# Side-chain swaps in a minibinder against a Bacillota substrate-binding protein

The target is a branched-chain amino acid ABC transporter substrate-binding protein from Bacillota.

Target sequence: MLANNVNDIMESFDFTDSIVTEVRWEENLLDLVVVVDYYWDVQDGRDDTRLLKIIFKNCVKADFQIGKELPLSNNEINKESLFTIVLFKEKTESEFNTGNQKHMELFTTDYSIPWLTVICSEVMLEEQ

Starting binder sequence: PLQISFEPEGNEITVTIRSKKKSETEITSDLLMKQFKDNYKDVKKTFFVDENGNFVIVLILKRN

Folding the sequences together gives this model.
Amino acid sequence: MLANNVNDIMESFDFTDSIVTEVRWEENLLDLVVVVDYYWDVQDGRDDTRLLKIIFKNCVKADFQIGKELPLSNNEINKESLFTIVLFKEKTESEFNTGNQKHMELFTTDYSIPWLTVICSEVMLEEQ
Amino acid sequence: PLQISFEPEGNEITVTIRSKKKSETEITSDLLMKQFKDNYKDVKKTFFVDENGNFVIVLILKRN
């Protein structure tokens, strides 16, 4: 377990330039898992990047905005920029006043529309 | 762009698939139903075109 809450993740990890390699559901479609190739491991002096799991626990909503215009050419599909993270954040201006839900946004191509929006109970980070 | 929304509530999961291309919505629905075949007992599927011209499929999956 690398981190077990949003605050620790945001304080210790920067997912900018990391690449999403897998998205899957776990716990009978309650938990969303996003696997990333963590770019900053090598920049921070490791021999290789790790695959890290971002785990969105007990999701009540997961919205994906996938791709721009489809179908893509083979060149467009092979460009890693479509899955490269430019921003991962918690939206603190959300109306979730109970404190029981986290509103998370993940952006890949630009900052105007999130690629993924998740409303969940907690976010955890583990090594794959 | 292809939009996929998952909304779990109780023993059901509502999946909404929305695209300007009908084939994209249909293919995605088939893929998701195949990928989740072991996670649900029953599915209700509806299809419509929304106010913006998107082809929409809504899957309501009852969990095992």

All structures and binding outcomes here are computed predictions, with no experiment behind them.

## The first strand and the contacts around it

What happens when a variant swaps the binder's phenylalanine 6 to glycine?

Result: It scores far below the starting design. Phe6, on the first strand, rests against target Trp25 and Phe64 while its backbone hydrogen-bonds to target Ala62. The variant cannot be placed reliably on the target, probably because glycine removes the ring and loosens the strand.

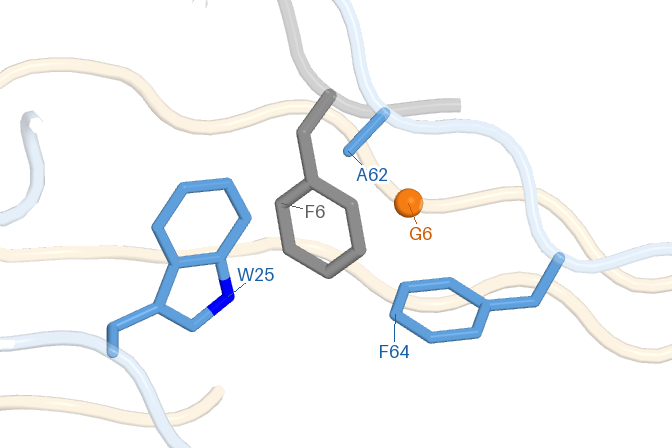
Phenylalanine 6 to glycine, with the old side chain gray, the new residue orange, and target Trp25, Ala62 and Phe64 blue. The close-ups each come from a single predicted structure, whose polar contacts are dashed; the text goes by what most predictions agree on, which may be fewer bonds.

How does arginine 63 to leucine fare on the binder's fourth strand?

Result: The swap is predicted to be neutral and is not kept. Arg63 lies against target Asn28 and Leu30, whereas leucine meets target Leu29, apparently an even trade.

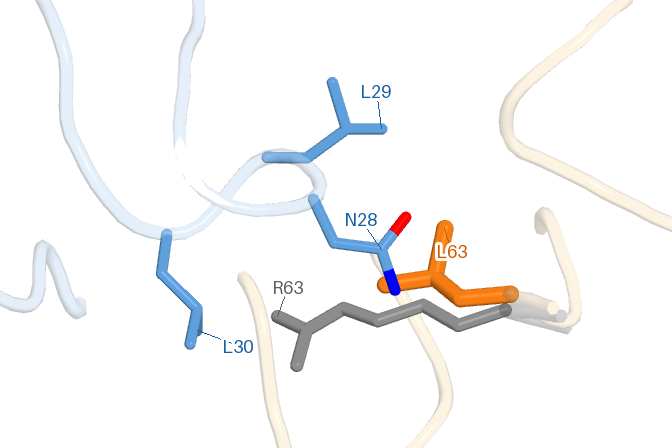
Arginine 63 to leucine beside target Asn28, Leu29 and Leu30.

What comes of combining proline 1 to tryptophan, glutamate 7 to tryptophan and phenylalanine 36 to methionine?

Result: This variant is predicted to bind worse. Originally, binder Pro1 grazes target residues 66 to 68, Glu7 lies along target Lys61, and Phe36 covers target Trp25 and Leu29. No dependable binding geometry emerges, and no single swap can be blamed.

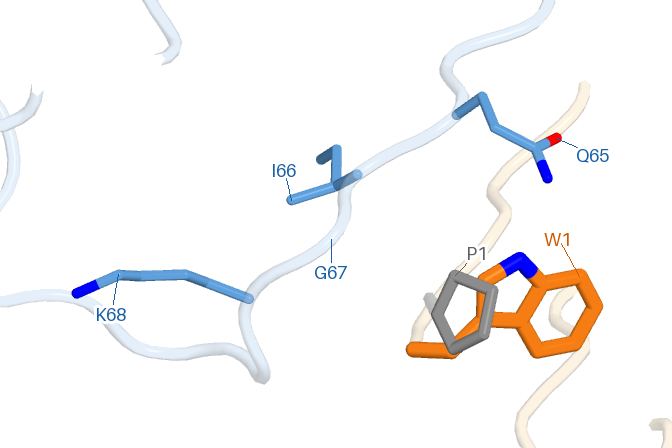
Proline 1 to tryptophan near target Ile66, Gly67 and Lys68.

What does phenylalanine 6 to threonine do?

Result: It scores below the starting design, and its placement is uncertain. Threonine suits strands but is probably too small to replace the ring against target Trp25 and Phe64.

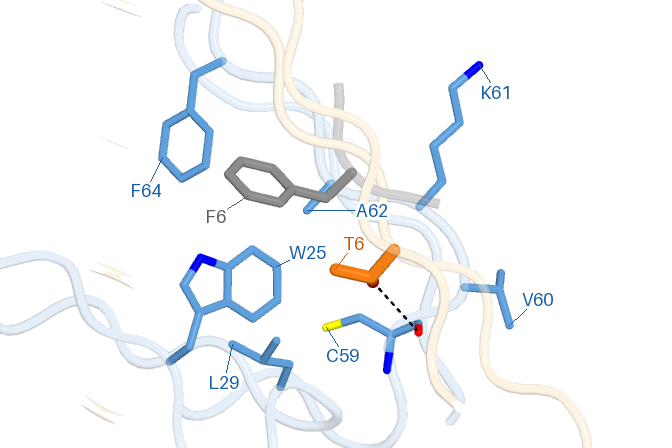
Phenylalanine 6 to threonine near target Trp25, Ala62 and Phe64.

How do leucine 2 to proline, glutamate 7 to valine and glutamate 24 to valine perform together?

Result: They are predicted to be deleterious, leaving no trustworthy pose. Binder Leu2 pairs its backbone with target Ile66, Glu7 meets target Lys61, and Glu24 has no stable partner. Proline lacks an amide hydrogen and may disrupt strand pairing, though its effect is not isolated.

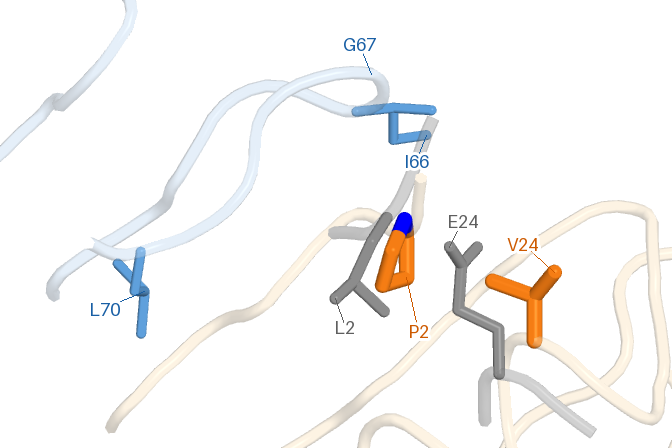
Leucine 2 to proline and glutamate 24 to valine, with target Ile66, Gly67 and Leu70.

## The patch around target Trp25 and Leu29

What is the effect of arginine 63 to valine?

Result: The variant is predicted to bind worse, and its position is unresolved. Since leucine is tolerated, the charge seems dispensable here. Valine may be too short to reach the target loop from Asn28 to Leu30.

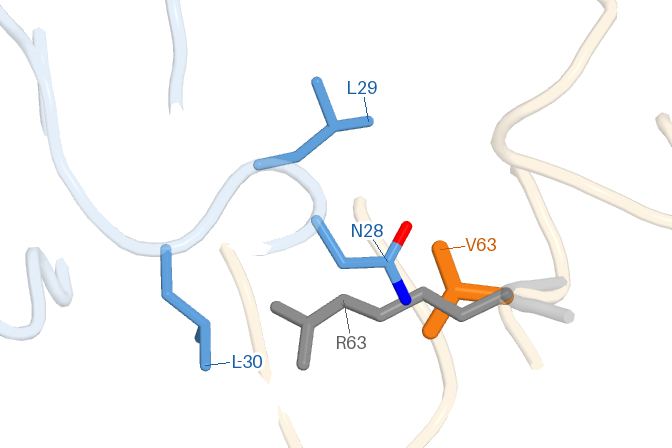
Arginine 63 to valine, overlaid on the earlier design's pose beside target Asn28, Leu29 and Leu30.

How does the binder's helix take phenylalanine 36 to glutamate?

Result: The variant scores below the starting design and finds no reliable pose. Phe36 faces target Trp25 and Leu29, a nonpolar surface where burying a carboxylate is likely costly.

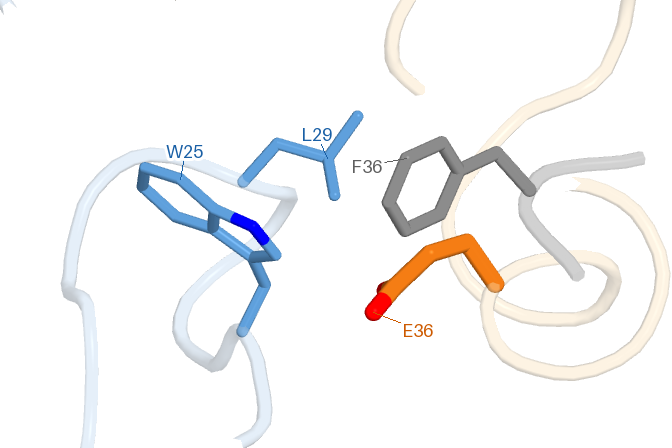
Phenylalanine 36 to glutamate facing target Trp25 and Leu29.

What about phenylalanine 36 to methionine alone?

Result: It is predicted to be deleterious, again with uncertain placement. Methionine is nonpolar but flexible, which suggests that target Trp25 and Leu29 favor a broad, rigid ring. This swap could account for the earlier triple variant that includes it.

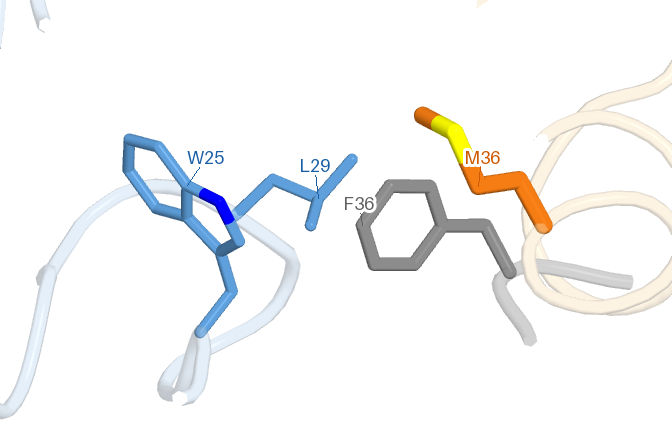
Phenylalanine 36 to methionine facing target Trp25 and Leu29.

What follows from tyrosine 40 to isoleucine, in the loop after the binder's helix?

Result: The variant is predicted to bind better and becomes the working design. Tyr40 has no lasting target contact, while Ile40 brushes target Leu29, which binder Arg63 now also reaches. The smaller side chain may let its neighbors settle around that leucine.

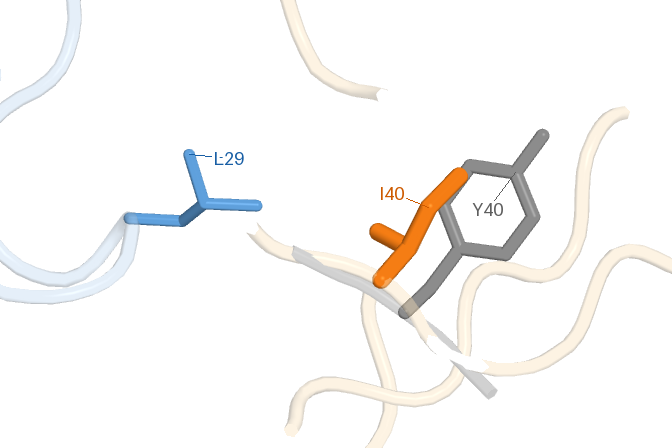
Tyrosine 40 to isoleucine next to target Leu29.

## The paired strands and the neighboring target loop

With Ile40 in place, how does leucine 2 to valine compare?

Result: It scores below the working design. Valine keeps the backbone hydrogen bond to target Ile66 but loses leucine's packing against target Ile66 and Leu72, plausibly through shorter reach. Binder Gln3 also loses its hydrogen bond to target Gln65, and binder Glu24 approaches the like charge of target Glu69.

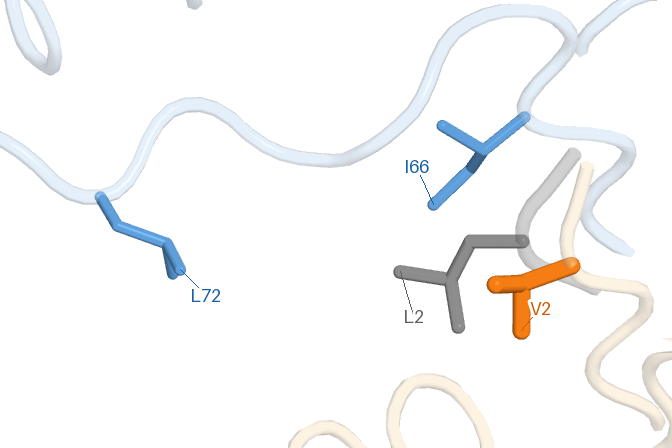
Leucine 2 to valine beside target Ile66 and Leu72.

What does phenylalanine 36 to arginine do?

Result: The variant is predicted to bind far worse and has no credible docking position. Like glutamate, arginine presumably brings an unpartnered charge to target Trp25 and Leu29.

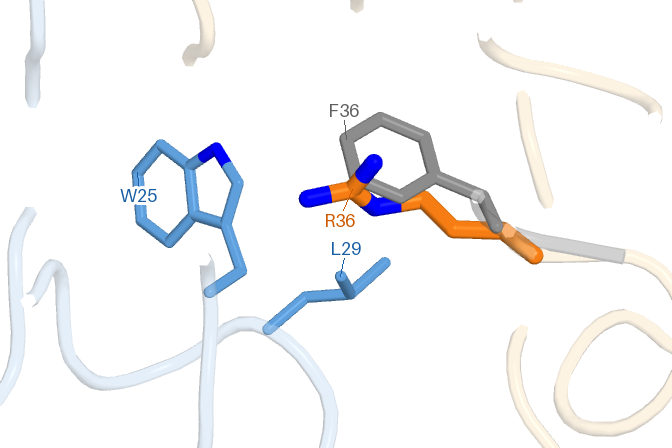
Phenylalanine 36 to arginine facing target Trp25 and Leu29.

How does arginine 63 to valine behave alongside Ile40?

Result: It scores far below the working design, with no settled pose. Here Arg63 hydrogen-bonds to the backbone of target Asn28 and lies across target Asn28, Leu29 and Leu30. This wider role may explain why the same swap now costs more.

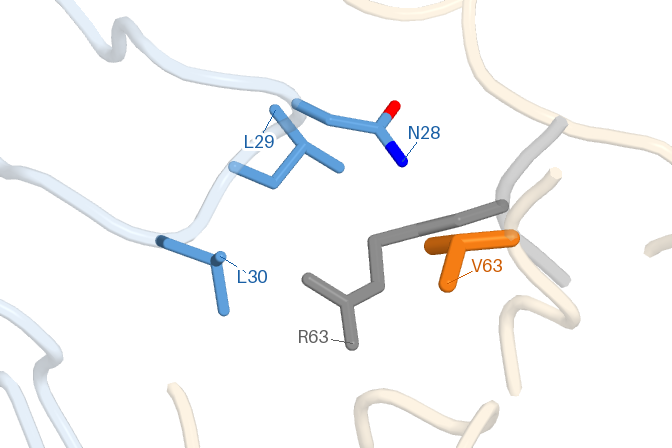
Arginine 63 to valine beside target Asn28, Leu29 and Leu30.

And phenylalanine 36 to glutamate in this background?

Result: The swap is predicted to be strongly deleterious, and the binder cannot be positioned with confidence. Ile40 apparently cannot compensate for losing the ring over target Trp25 and Leu29.

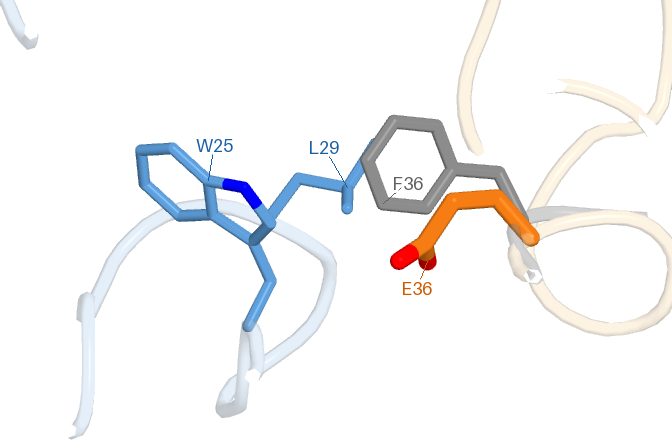
Phenylalanine 36 to glutamate near target Trp25 and Leu29.

What changes with phenylalanine 6 to tyrosine?

Result: The variant scores far above the working design and replaces it. Tyr6 keeps the packing against target Trp25 and Ala62 and the backbone pairing, and adds a hydrogen bond to the backbone of target Leu29. That bond, presumably from the hydroxyl, seems to outweigh losing the ring's contact with target Phe64 and binder Arg63's contact with target Leu29.

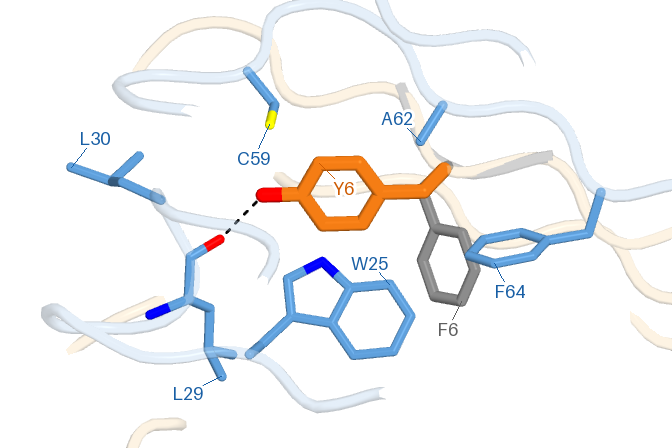
Phenylalanine 6 to tyrosine among target Trp25, Leu29, Ala62 and Phe64.

What if a variant combines tyrosine 6 to phenylalanine, proline 8 to tyrosine and lysine 62 to glutamate?

Result: It is predicted to bind better, and all three swaps carry forward. Phe6 gives up the bond to target Leu29 and regains target Phe64. Pro8 only rests against target Cys59 and Val60. Tyr8 keeps those contacts, reaches target Leu30, and hydrogen-bonds to target Trp25 and the Leu29 backbone. Its own backbone also bonds to that of target Val60, extending the strand pairing.

Binder Arg63 again touches target Leu29, while binder position 62 has no consistent contact before or after. Tyr8 looks like the main contributor, taking over Tyr6's bond, but no variant isolates it.

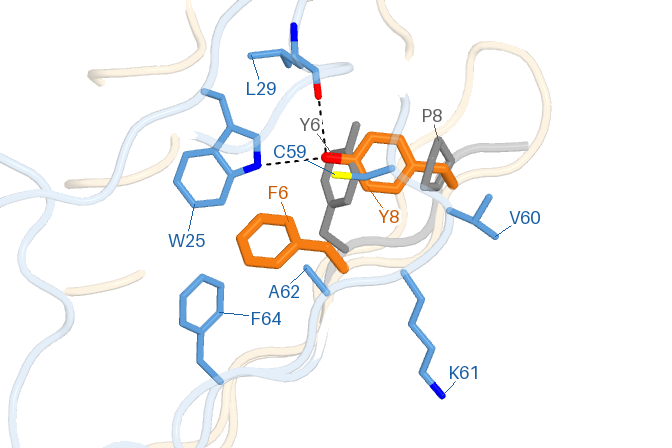
Tyrosine 6 to phenylalanine and proline 8 to tyrosine, with target Trp25, Leu29, Cys59, Val60 and Phe64.

## The rim of the interface

How do leucine 2 to glutamine, leucine 31 to glycine and arginine 63 to glutamate fare together?

Result: They score below the working design. Gln2 keeps the backbone bond to target Ile66 and packs against it, and Gly31, like leucine, only skims target Leu72. Glu63 hydrogen-bonds to target Asn28 but lacks arginine's packing along that loop. Binder Tyr8 loses its bond to target Leu29 and its contact with Leu30, and binder Asn64 loses its backbone bond to target Asn28. A looser hold on the loop is a plausible cause, though glycine may also weaken the helix.

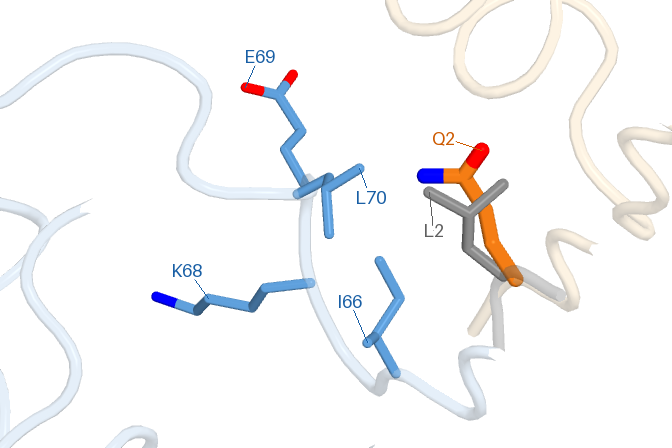
Leucine 2 to glutamine near target Ile66, Lys68, Glu69 and Leu70.

What is the joint effect of serine 5 to histidine, leucine 31 to methionine and glutamine 35 to methionine?

Result: The set is predicted to be neutral and is not adopted. His5 retains serine's hydrogen bond to target Asp63 and adds packing, while Met31 loses the faint touch on target Leu72. Met35 lies against target Trp25, replacing glutamine's bond to that backbone and its contact with target Arg24.

Elsewhere, binder Gln3 shifts its bond from target Gln65 to Asp63, and binder Glu7 meets target Lys61. Binder Ile4 and Leu32 lose target Leu70 and Leu72, respectively. The gains and losses appear to cancel.

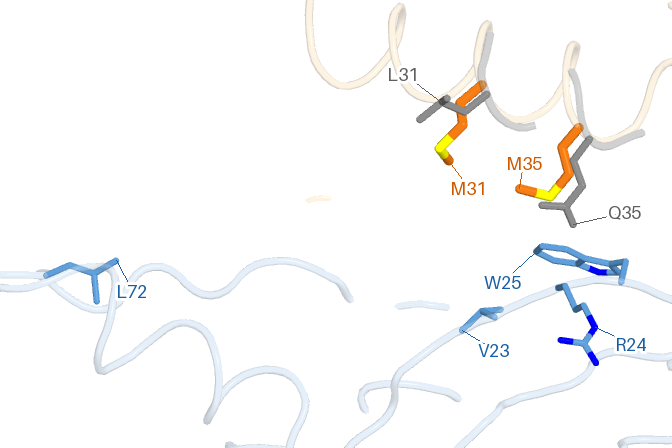
Glutamine 35 to methionine and leucine 31 to methionine, with target Arg24, Trp25 and Leu72.

Where does glutamine 3 to isoleucine rank?

Result: It scores about level with the working design, which stays unchanged. Gln3 hydrogen-bonds to and lies against target Gln65, whereas isoleucine hardly reaches target Phe64 and Gln65. The contacts do not explain why this loss costs so little.

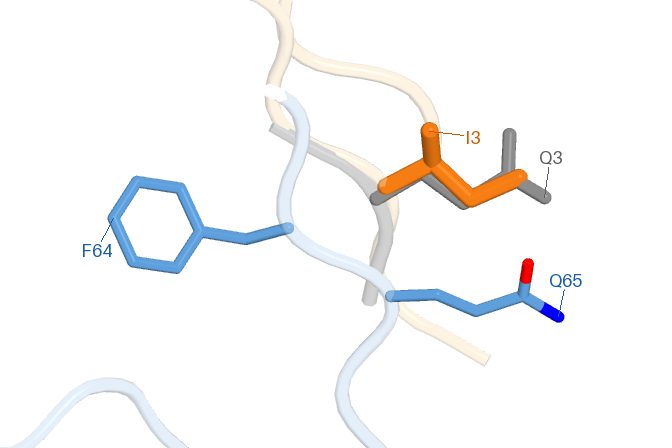
Glutamine 3 to isoleucine beside target Phe64 and Gln65.

## The whole interface

The best design carries proline 8 to tyrosine, tyrosine 40 to isoleucine and lysine 62 to glutamate. It is predicted to bind far better than the start, with a confidently modelled interface.

Final sequence: PLQISFEYEGNEITVTIRSKKKSETEITSDLLMKQFKDNIKDVKKTFFVDENGNFVIVLILERN

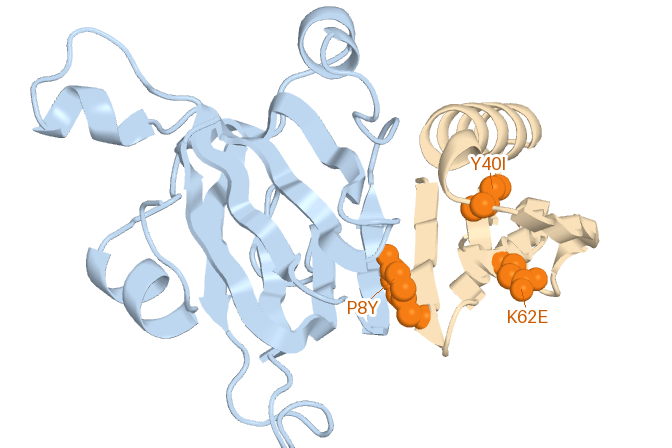
The final complex, with the target pale blue, the binder pale orange, and side chains that differ from the start as orange spheres.

The predictions favor a binder strand whose positions 2, 4, 6 and 8 pair with the backbone of target Ile66, Phe64, Ala62 and Val60. Position 6 needs an aromatic ring against target Trp25. A tyrosine that reaches the backbone of target Leu29 is favored, either at position 6 or, as in the best design, at position 8 alongside Phe6.

Around target Trp25 and the Asn28 to Leu30 loop, they favor phenylalanine at binder position 36, isoleucine over tyrosine at 40, and a side chain with reach at 63. Arginine serves there, although leucine matches it in the starting design. Binder positions 3, 5, 31 and 35 tolerate some change, the latter three judged only in combination.

The swaps to avoid, by these predictions, are small residues at 6, charges or methionine at 36, and valine at 2 or 63. Proline at 2, glycine at 31 and glutamate at 63 are also suspect, though each appears only alongside other swaps.